Student: How does a minibinder hold a surface where hydrophobic side chains lie among hydrogen-bonding groups and positive charges? That is the problem posed by this site on the bacterial large ribosomal subunit protein uL18.

The target sequence is: MIDVISHKNKQYTKRRLRSKKHLKSSAERPRLIVTKTNKYIYAQVIDDSNHTVICSISSVSKEMADKKLGKDIESAKVLGTAIAKKLKSKKIDKVVFDRNGYQYHGKIKALADSCREGGIQF

The starting binder is: SHEGLSPEEKRRLFRRLFREVQRRFARARRRLREIRRRKRGQGEAYLARIQDQLQEIIDDFRRKARRGELNIDELYQEVRKAQTMGEIIREAA

The predicted pose of the binder on its target:
């Protein structure tokens, strides 16, 4: 079913483009984007005005070294709390959340909820 | 942004960004190799996880390149992925 695989890729791309079209970010309200790989999750806070990463957190970041985080929901919660701390240390309290074409549930939602609980508005 | 660029300007930007991603990935691999040598096996499990994530990101980039799935916006995201790995590696030093 080559058409089934092609259709899924097309639907993912369409969702990704649609989600980014409505995003408006700035240095004062940067974009928080989440990426999942086969083994790892990471989050980046991006200043779209100059294409730079303001801060980031990954399953393999130094502060996560003794936790051996992976790609599960528990790891997503820990990462959400951690990125909120980094944002607070940079005096950023508002972001634009970019679900990066993923549906807003599961690990994506868990990371976002933990980030909100850490005091970040979006 | 690249919306106002001619087709030739877009091709030049694409090539520039593609080379930038390659340079950053190569630098990240070299820096991580240097750190692992300097630490003489200390923290090897932690450093191995960093290398594993870096390799996963590089492999994904190469796959997208082979499939023709990269555009300018995606190359900017690849640069940002490389920047995040660079920060992780710097913190591990």
């Amino acid at each position: 079913m080559i058409d089934v695989i092609s259709h899924k890729n097309k639907q993912y791309t369409k969702r990704r483009l649609r989600s980014k079209k409505h995003l408006k970010s700035s240095a004062e309200r940067p974009r928080l984007i989440v990426t999942k790989t086969n083994k790892y999750i990471y989050a980046q806070v991006i200043d779209d005005s100059n294409h730079t990463v303001i801060c980031s957190i990954s399953s393999v970041s130094k502060e996560m070294a003794d936790k051996k985080l992976g790609k599960d929901i528990e790891s997503a919660k820990v990462l959400g709390t951690a990125i909120a701390k980094k944002l607070k240390s940079k005096k950023i309290d508002k972001v634009v959340f970019d679900r990066n074409g993923y549906q807003y549930h599961g690990k994506i939602k868990a990371l976002a909820d933990s980030c909100r609980e850490g005091g970040i508005q979006f | 942004s690249h919306e106002g660029l001619s087709p030739e300007e877009k091709r030049r930007l694409f090539r520039r960004l593609f080379r930038e991603v390659q340079r950053r990935f190569a630098r990240a691999r070299r820096r991580l190799r240097e750190i692992r040598r300097r630490k003489r096996g200390q923290g090897e499990a932690y450093l191995a996880r960093i290398q594993d994530q870096l390799q996963e990101i590089i492999d994904d980039f190469r796959r997208k390149a082979r499939r023709g799935e990269l555009n300018i916006d995606e190359l900017y995201q690849e640069v940002r992925k490389a920047q995040t790995m660079g920060e992780i590696i710097r913190e591990a030093a």

Tutor: The binder meets that surface with its second and third helices. Every structure and outcome we discuss is a computational prediction, not a measurement. Each variant is made from the best design so far, the incumbent, and compared with it.

Student: Binder I88, in helix 3, rests against target V60. Does I88→K represent an improvement in predicted binding?

Tutor: No, a large regression. The variant has no reliable modelled placement on the target, so its contacts cannot be read. A charged lysine is probably a poor substitute for isoleucine against a hydrophobic valine. I88 stays.

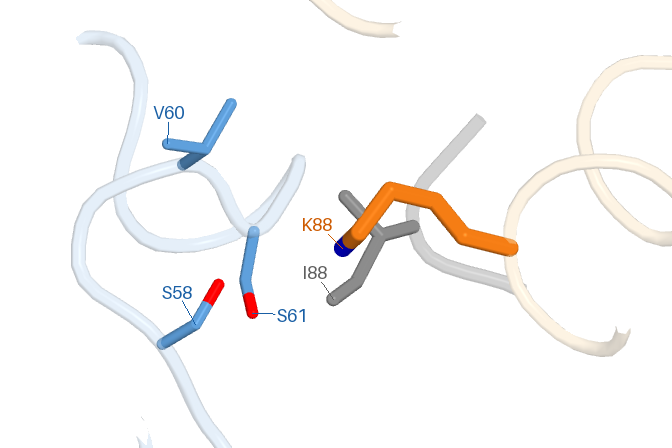
I88→K beside target S58, V60 and S61, with the old side chain gray, the new one orange and target residues blue. Each close-up shows one of several predicted models, with close polar atoms joined by dashes; the description keeps to bonds found in a majority of the models.

Student: Binder S1, in the terminal loop, only grazes target H51. Is S1→T predicted to bind more tightly than the incumbent?

Tutor: No, about as tightly, so it is not kept. Threonine grazes the same histidine. A hydrogen bond appears between binder E87 and target S56, without evident benefit.

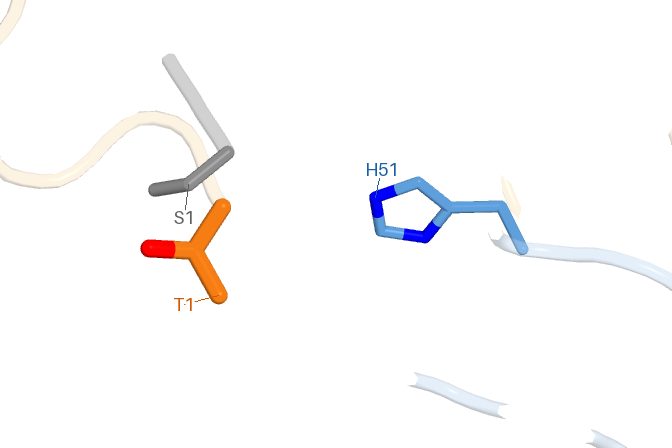
S1→T beside target H51.

Student: Binder R67 in helix 2 and E69 in the following loop have no lasting contact with the target. Does R67→A + E69→Y enhance binding?

Tutor: Yes, it enhances predicted binding and becomes the incumbent. Binder A67 still has no partner, but Y69 hydrogen-bonds to target S6 and lies against target N9 and K10. Binder E56 loses its packing against target K39. The tyrosine plausibly helps by extending the interface, though neither mutation is tested alone.

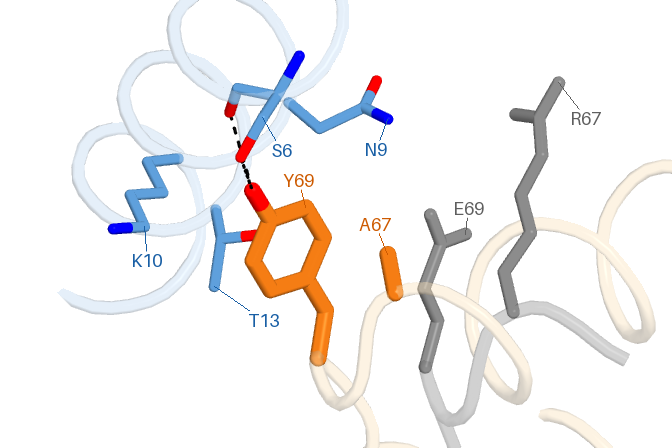
R67→A + E69→Y with target S6, N9, K10 and T13.

Student: Binder Q53, in helix 2, touches target Y40 and V60 and hydrogen-bonds to target S58. Would you expect Q53→S to loosen the hold?

Tutor: Yes, the modelled hold loosens, and Q53 stays. Serine still touches target Y40 and V60 but loses the bond to S58. Binder I50, D52 and Y69 also lose contacts, while Y46 and E56 gain some. Serine may be too short to fill this space.

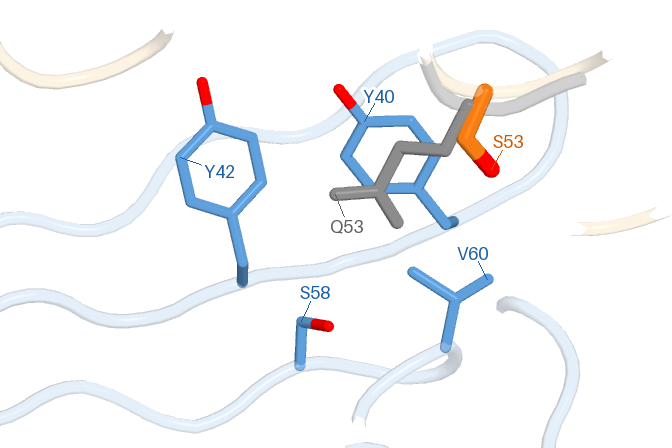
Q53→S with target Y40, Y42, S58 and V60.

Student: Binder R80, in helix 3, lies against target I46 and V53, bonds through its backbone to target Q44, and sits near the positive target R31. Is R80→Y an improvement?

Tutor: Yes, a predicted improvement, and the new incumbent. Tyrosine keeps the packing and backbone bond, and adds both packing and a hydrogen bond with target H51. That, with relief of the charge repulsion, probably outweighs the hydrogen bonds lost from binder R49 to target S59 and from binder Q77 to target Q44.

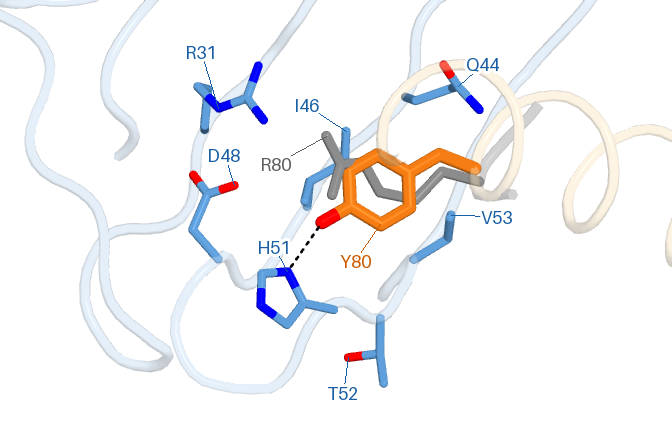
R80→Y with target R31, Q44, I46, H51 and V53.

Student: Binder N71, in the loop, just brushes target L17. Does N71→Q bind more tightly than the incumbent?

Tutor: No, it is predicted to bind just as tightly, and N71 stays. The longer amide finds no stable partner, which suggests a peripheral position. Binder R49 regains its bond to the backbone of target S59, to no clear effect.

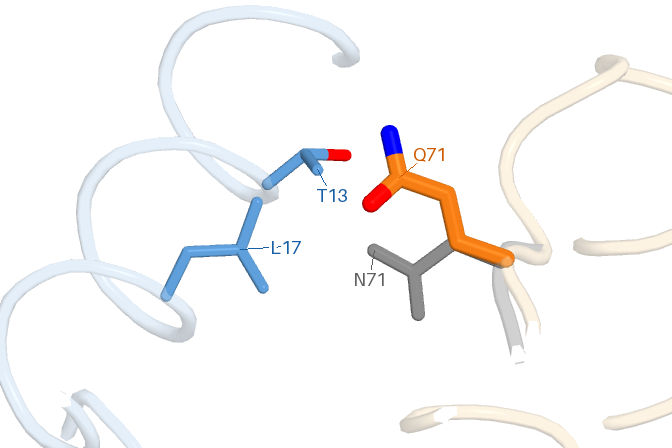
N71→Q with target T13 and L17.

Student: Binder Q53 still touches target Y40 and V60 and bonds to target S58. Does Q53→L enhance binding?

Tutor: Yes, computed binding is enhanced, and L53 joins the incumbent. Leucine gives up the hydrogen bond but reaches target Y42 as well as Y40 and V60. Serine loses that same bond and fares worse, so the likely difference is nonpolar bulk that suits the aromatic rings and the valine.

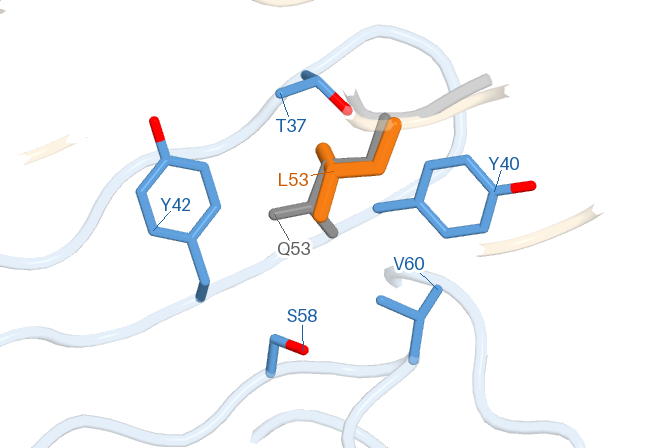
Q53→L with target Y40, Y42, S58 and V60.

Student: Binder L53 now occupies that patch, while T84 in helix 3 hydrogen-bonds to target Q44 and leans on target S56. Would you expect L53→I + T84→Q to loosen the hold?

Tutor: Yes, it loosens in the prediction, so neither is kept. Binder I53 no longer reaches target Y42. Binder Q84 touches that ring but leaves target Q44 and S56, and several helix 2 contacts rearrange. Isoleucine's different branching, glutamine's length or both could be responsible.

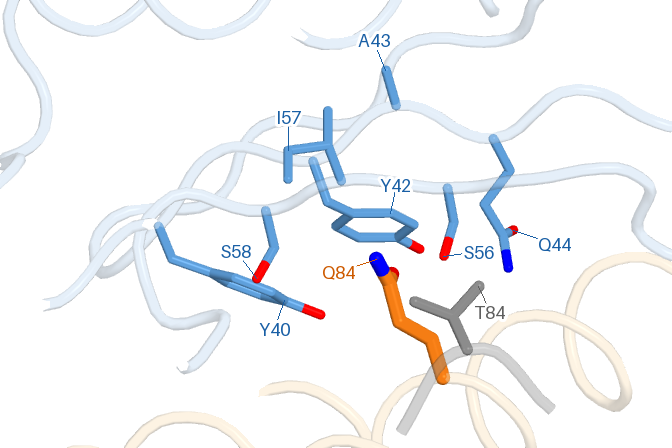
T84→Q with target Y42, Q44, S56 and S58.

Student: In the incumbent, binder Y69 touches target N9, and Y80 covers target I46, H51 and V53, with hydrogen bonds to H51 and Q44. Does Y69→H + Y80→D represent an improvement?

Tutor: No, a large predicted regression, and both tyrosines stay. Binder H69 has no steady partner. Binder D80 keeps the backbone bond to target Q44 and touches I46 and V53, but loses H51. A short, charged side chain probably suits this partly hydrophobic patch poorly, although the loss cannot be divided between the mutations.

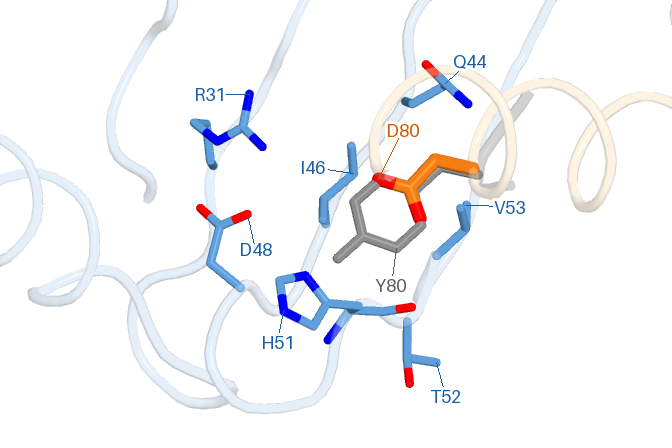
Y80→D with target R31, Q44, I46, D48, H51 and V53.

Student: Binder E56, in helix 2, bonds to target T37 and the K39 backbone and touches target N38 and Y40. Binder E91, in helix 3, meets target K62. Does E56→K + E91→D bind more tightly?

Tutor: No, about as tightly in the model, so the incumbent stands. Binder K56 loses those bonds but lies along target T37 and Y40. Binder D91 keeps target K62 and adds a backbone bond to it, while sitting near the negative target E63. Gains and losses may cancel, or each may be small.

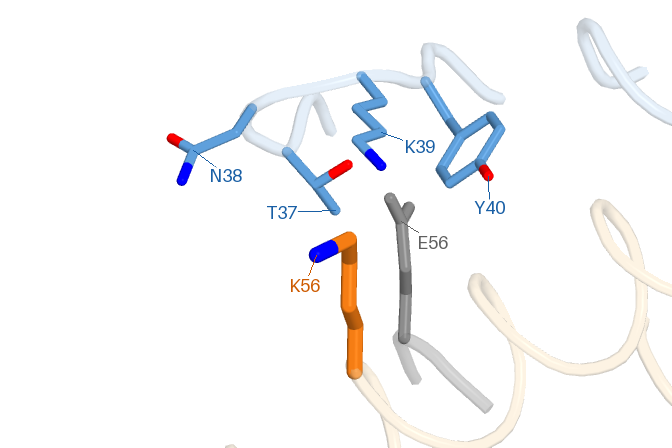
E56→K with target T37, N38, K39 and Y40.

Student: Binder T84 bonds to target Q44 and rests against target S56. Does T84→N, on its own, enhance binding?

Tutor: No, it greatly reduces predicted binding, and T84 stays. Asparagine hydrogen-bonds to target S56 but loses the packing there and the bond to Q44, as glutamine does. Being polar seems insufficient here. Threonine's compact, branched shape probably positions its hydroxyl and methyl groups in a way the amides cannot copy.

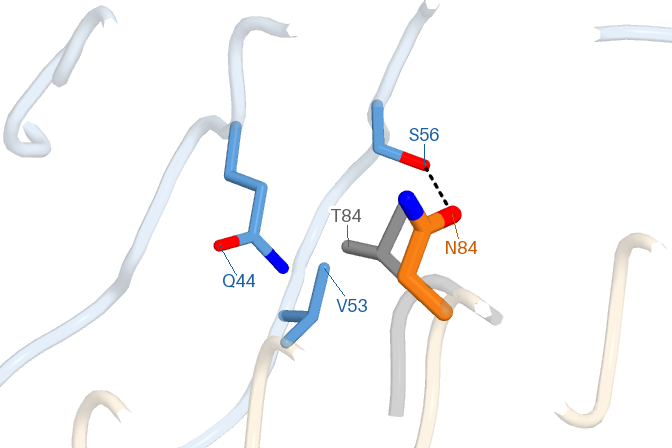
T84→N with target Q44, V53 and S56.

Student: Binder L53 contacts target Y40, Y42 and V60, and binder I57, a helical turn along, also meets Y42. Would you expect L53→Q + I57→E to loosen the hold?

Tutor: Yes, the predicted hold loosens, and the pair is dropped. Binder Q53 recovers its bond to target S58 but leaves target Y42, as does binder K81. Binder E57 touches that tyrosine and hydrogen-bonds to it. Glutamine already compares poorly with leucine at 53, so the reversal could explain the loss, leaving the glutamate's effect uncertain.

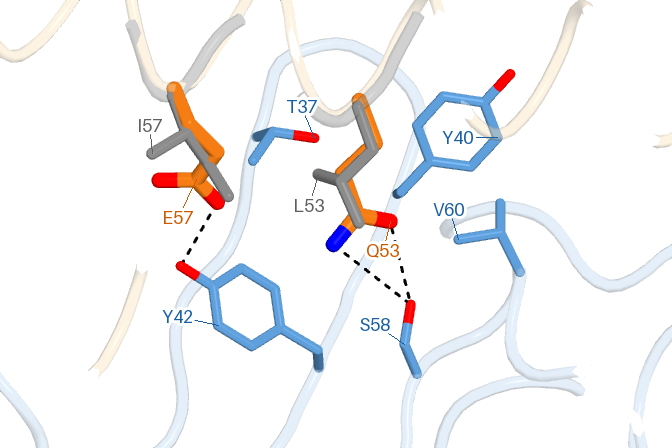
L53→Q + I57→E with target Y40, Y42, S58 and V60.

Student: Binder R49, in helix 2, bonds to the backbone of target S59 and L69 and lies against target V60 and K68. Is R49→H an improvement?

Tutor: No, predicted binding is neither better nor worse, and R49 stays. Histidine trades all those contacts for packing and hydrogen bonding with target Y40. The new partner may compensate for the old ones.

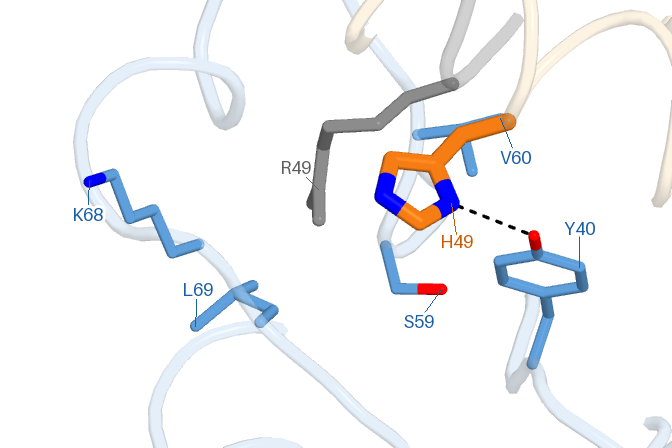
R49→H with target Y40, S59, V60, K68 and L69.

Student: Binder Y80 sits over target I46, H51 and V53, bonding to H51 and Q44. Does Y80→Q bind more tightly than the incumbent?

Tutor: No, just as tightly by prediction, so Y80 remains. Glutamine keeps the same packing partners and the backbone bond to target Q44, and bonds to the backbone of target H51. An uncharged side chain that reaches this histidine may matter more than a ring, though the binder also shifts on the target, which blurs the comparison.

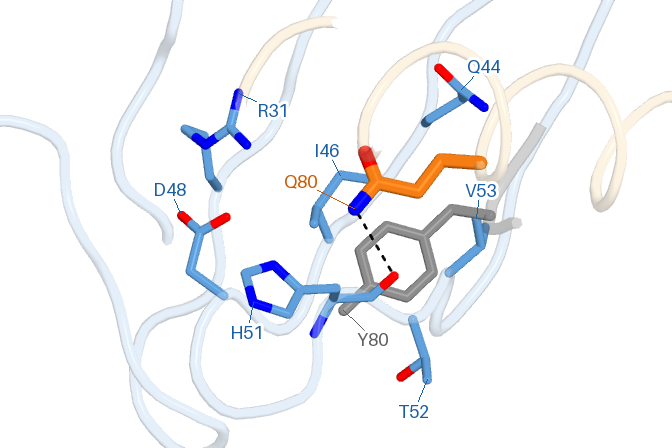
Y80→Q with target Q44, I46, H51 and V53.

Student: In helix 3, binder D73 has no lasting target contact, and Q77 only skims target R31, I33 and I46. Does D73→E + Q77→L enhance binding?

Tutor: No, computed binding is essentially unaltered, and neither is kept. Binder E73 remains unengaged, and L77 merely brushes target R16, K20, R31 and I33. Added hydrophobicity probably offers little without close packing.

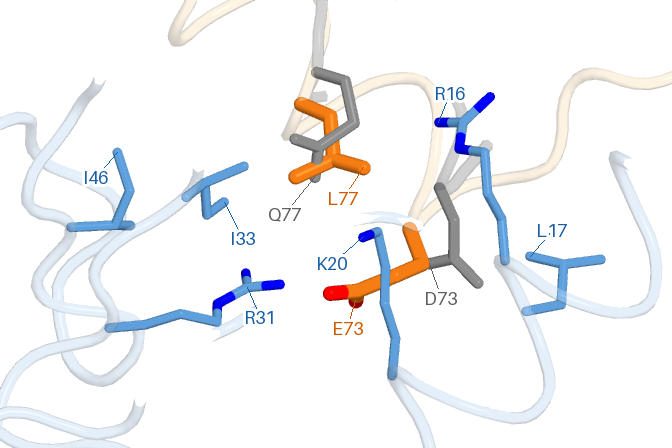
D73→E + Q77→L with target R16, K20, R31, I33 and I46.

Student: Binder L70, in the loop, makes no persistent contact with the target. Would you expect L70→I to loosen the hold?

Tutor: No, the modelled hold is about unchanged, and L70 stays. Isoleucine has no steady partner either, which likely explains the tolerance. Binder Y69 picks up target K10 and binder Q77 picks up target K20, without a clear gain.

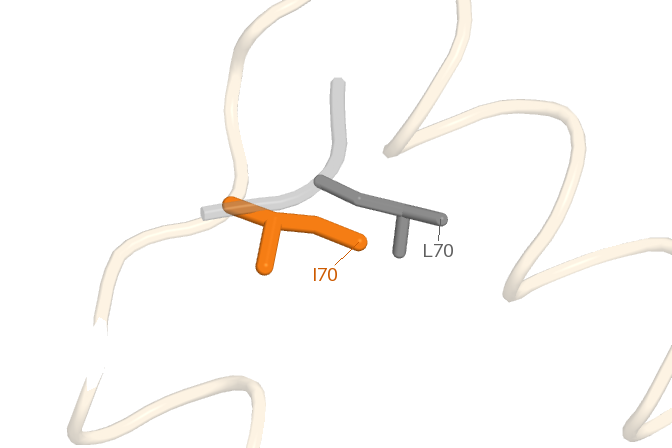
L70→I, with no target residue close enough to be drawn.

Student: Which design is best overall?

Tutor: The one carrying Q53→L + R67→A + E69→Y + R80→Y. It is predicted to bind far better than the starting design, and its interface is modelled with confidence.

Its sequence is: SHEGLSPEEKRRLFRRLFREVQRRFARARRRLREIRRRKRGQGEAYLARIQDLLQEIIDDFRRKARAGYLNIDELYQEVYKAQTMGEIIREAA

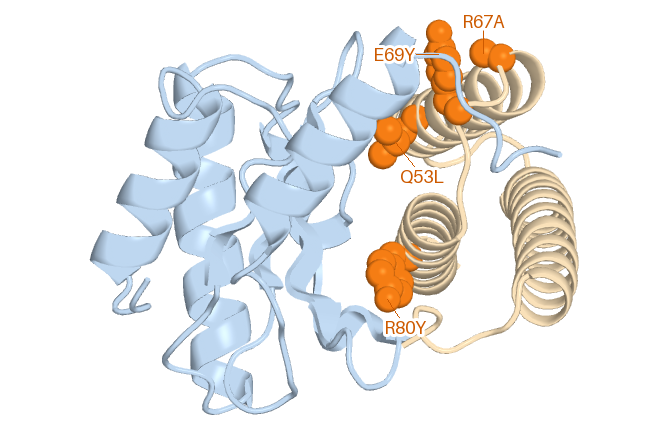
The final complex, with the target pale blue, the binder pale orange and side chains that differ from the start as orange spheres.

Student: What does this target want from a binder?

Tutor: The predictions favor hydrophobic cover for target Y40, Y42 and V60, with leucine at binder position 53 alongside I50, I57 and I88. They favor threonine at binder 84, facing target Q44 and S56. At binder 80, they favor an uncharged side chain, tyrosine or glutamine, that covers target I46 and V53 and reaches H51. Tyrosine at binder 69 may add a foothold near target N9, though its gain comes paired with R67→A.

Salt bridges from binder D52 to target K39 and from binder E74 to target R16 also appear in the model, but their worth is untested. Binder positions 1, 49, 70 and 71 tolerate the changes tried, as do 56 with 91 and 73 with 77.

The predictions argue against lysine at binder 88, asparagine at 84 and serine at 53. With less certainty, because they come in pairs with other mutations, they also argue against glutamine at 84 and aspartate at 80.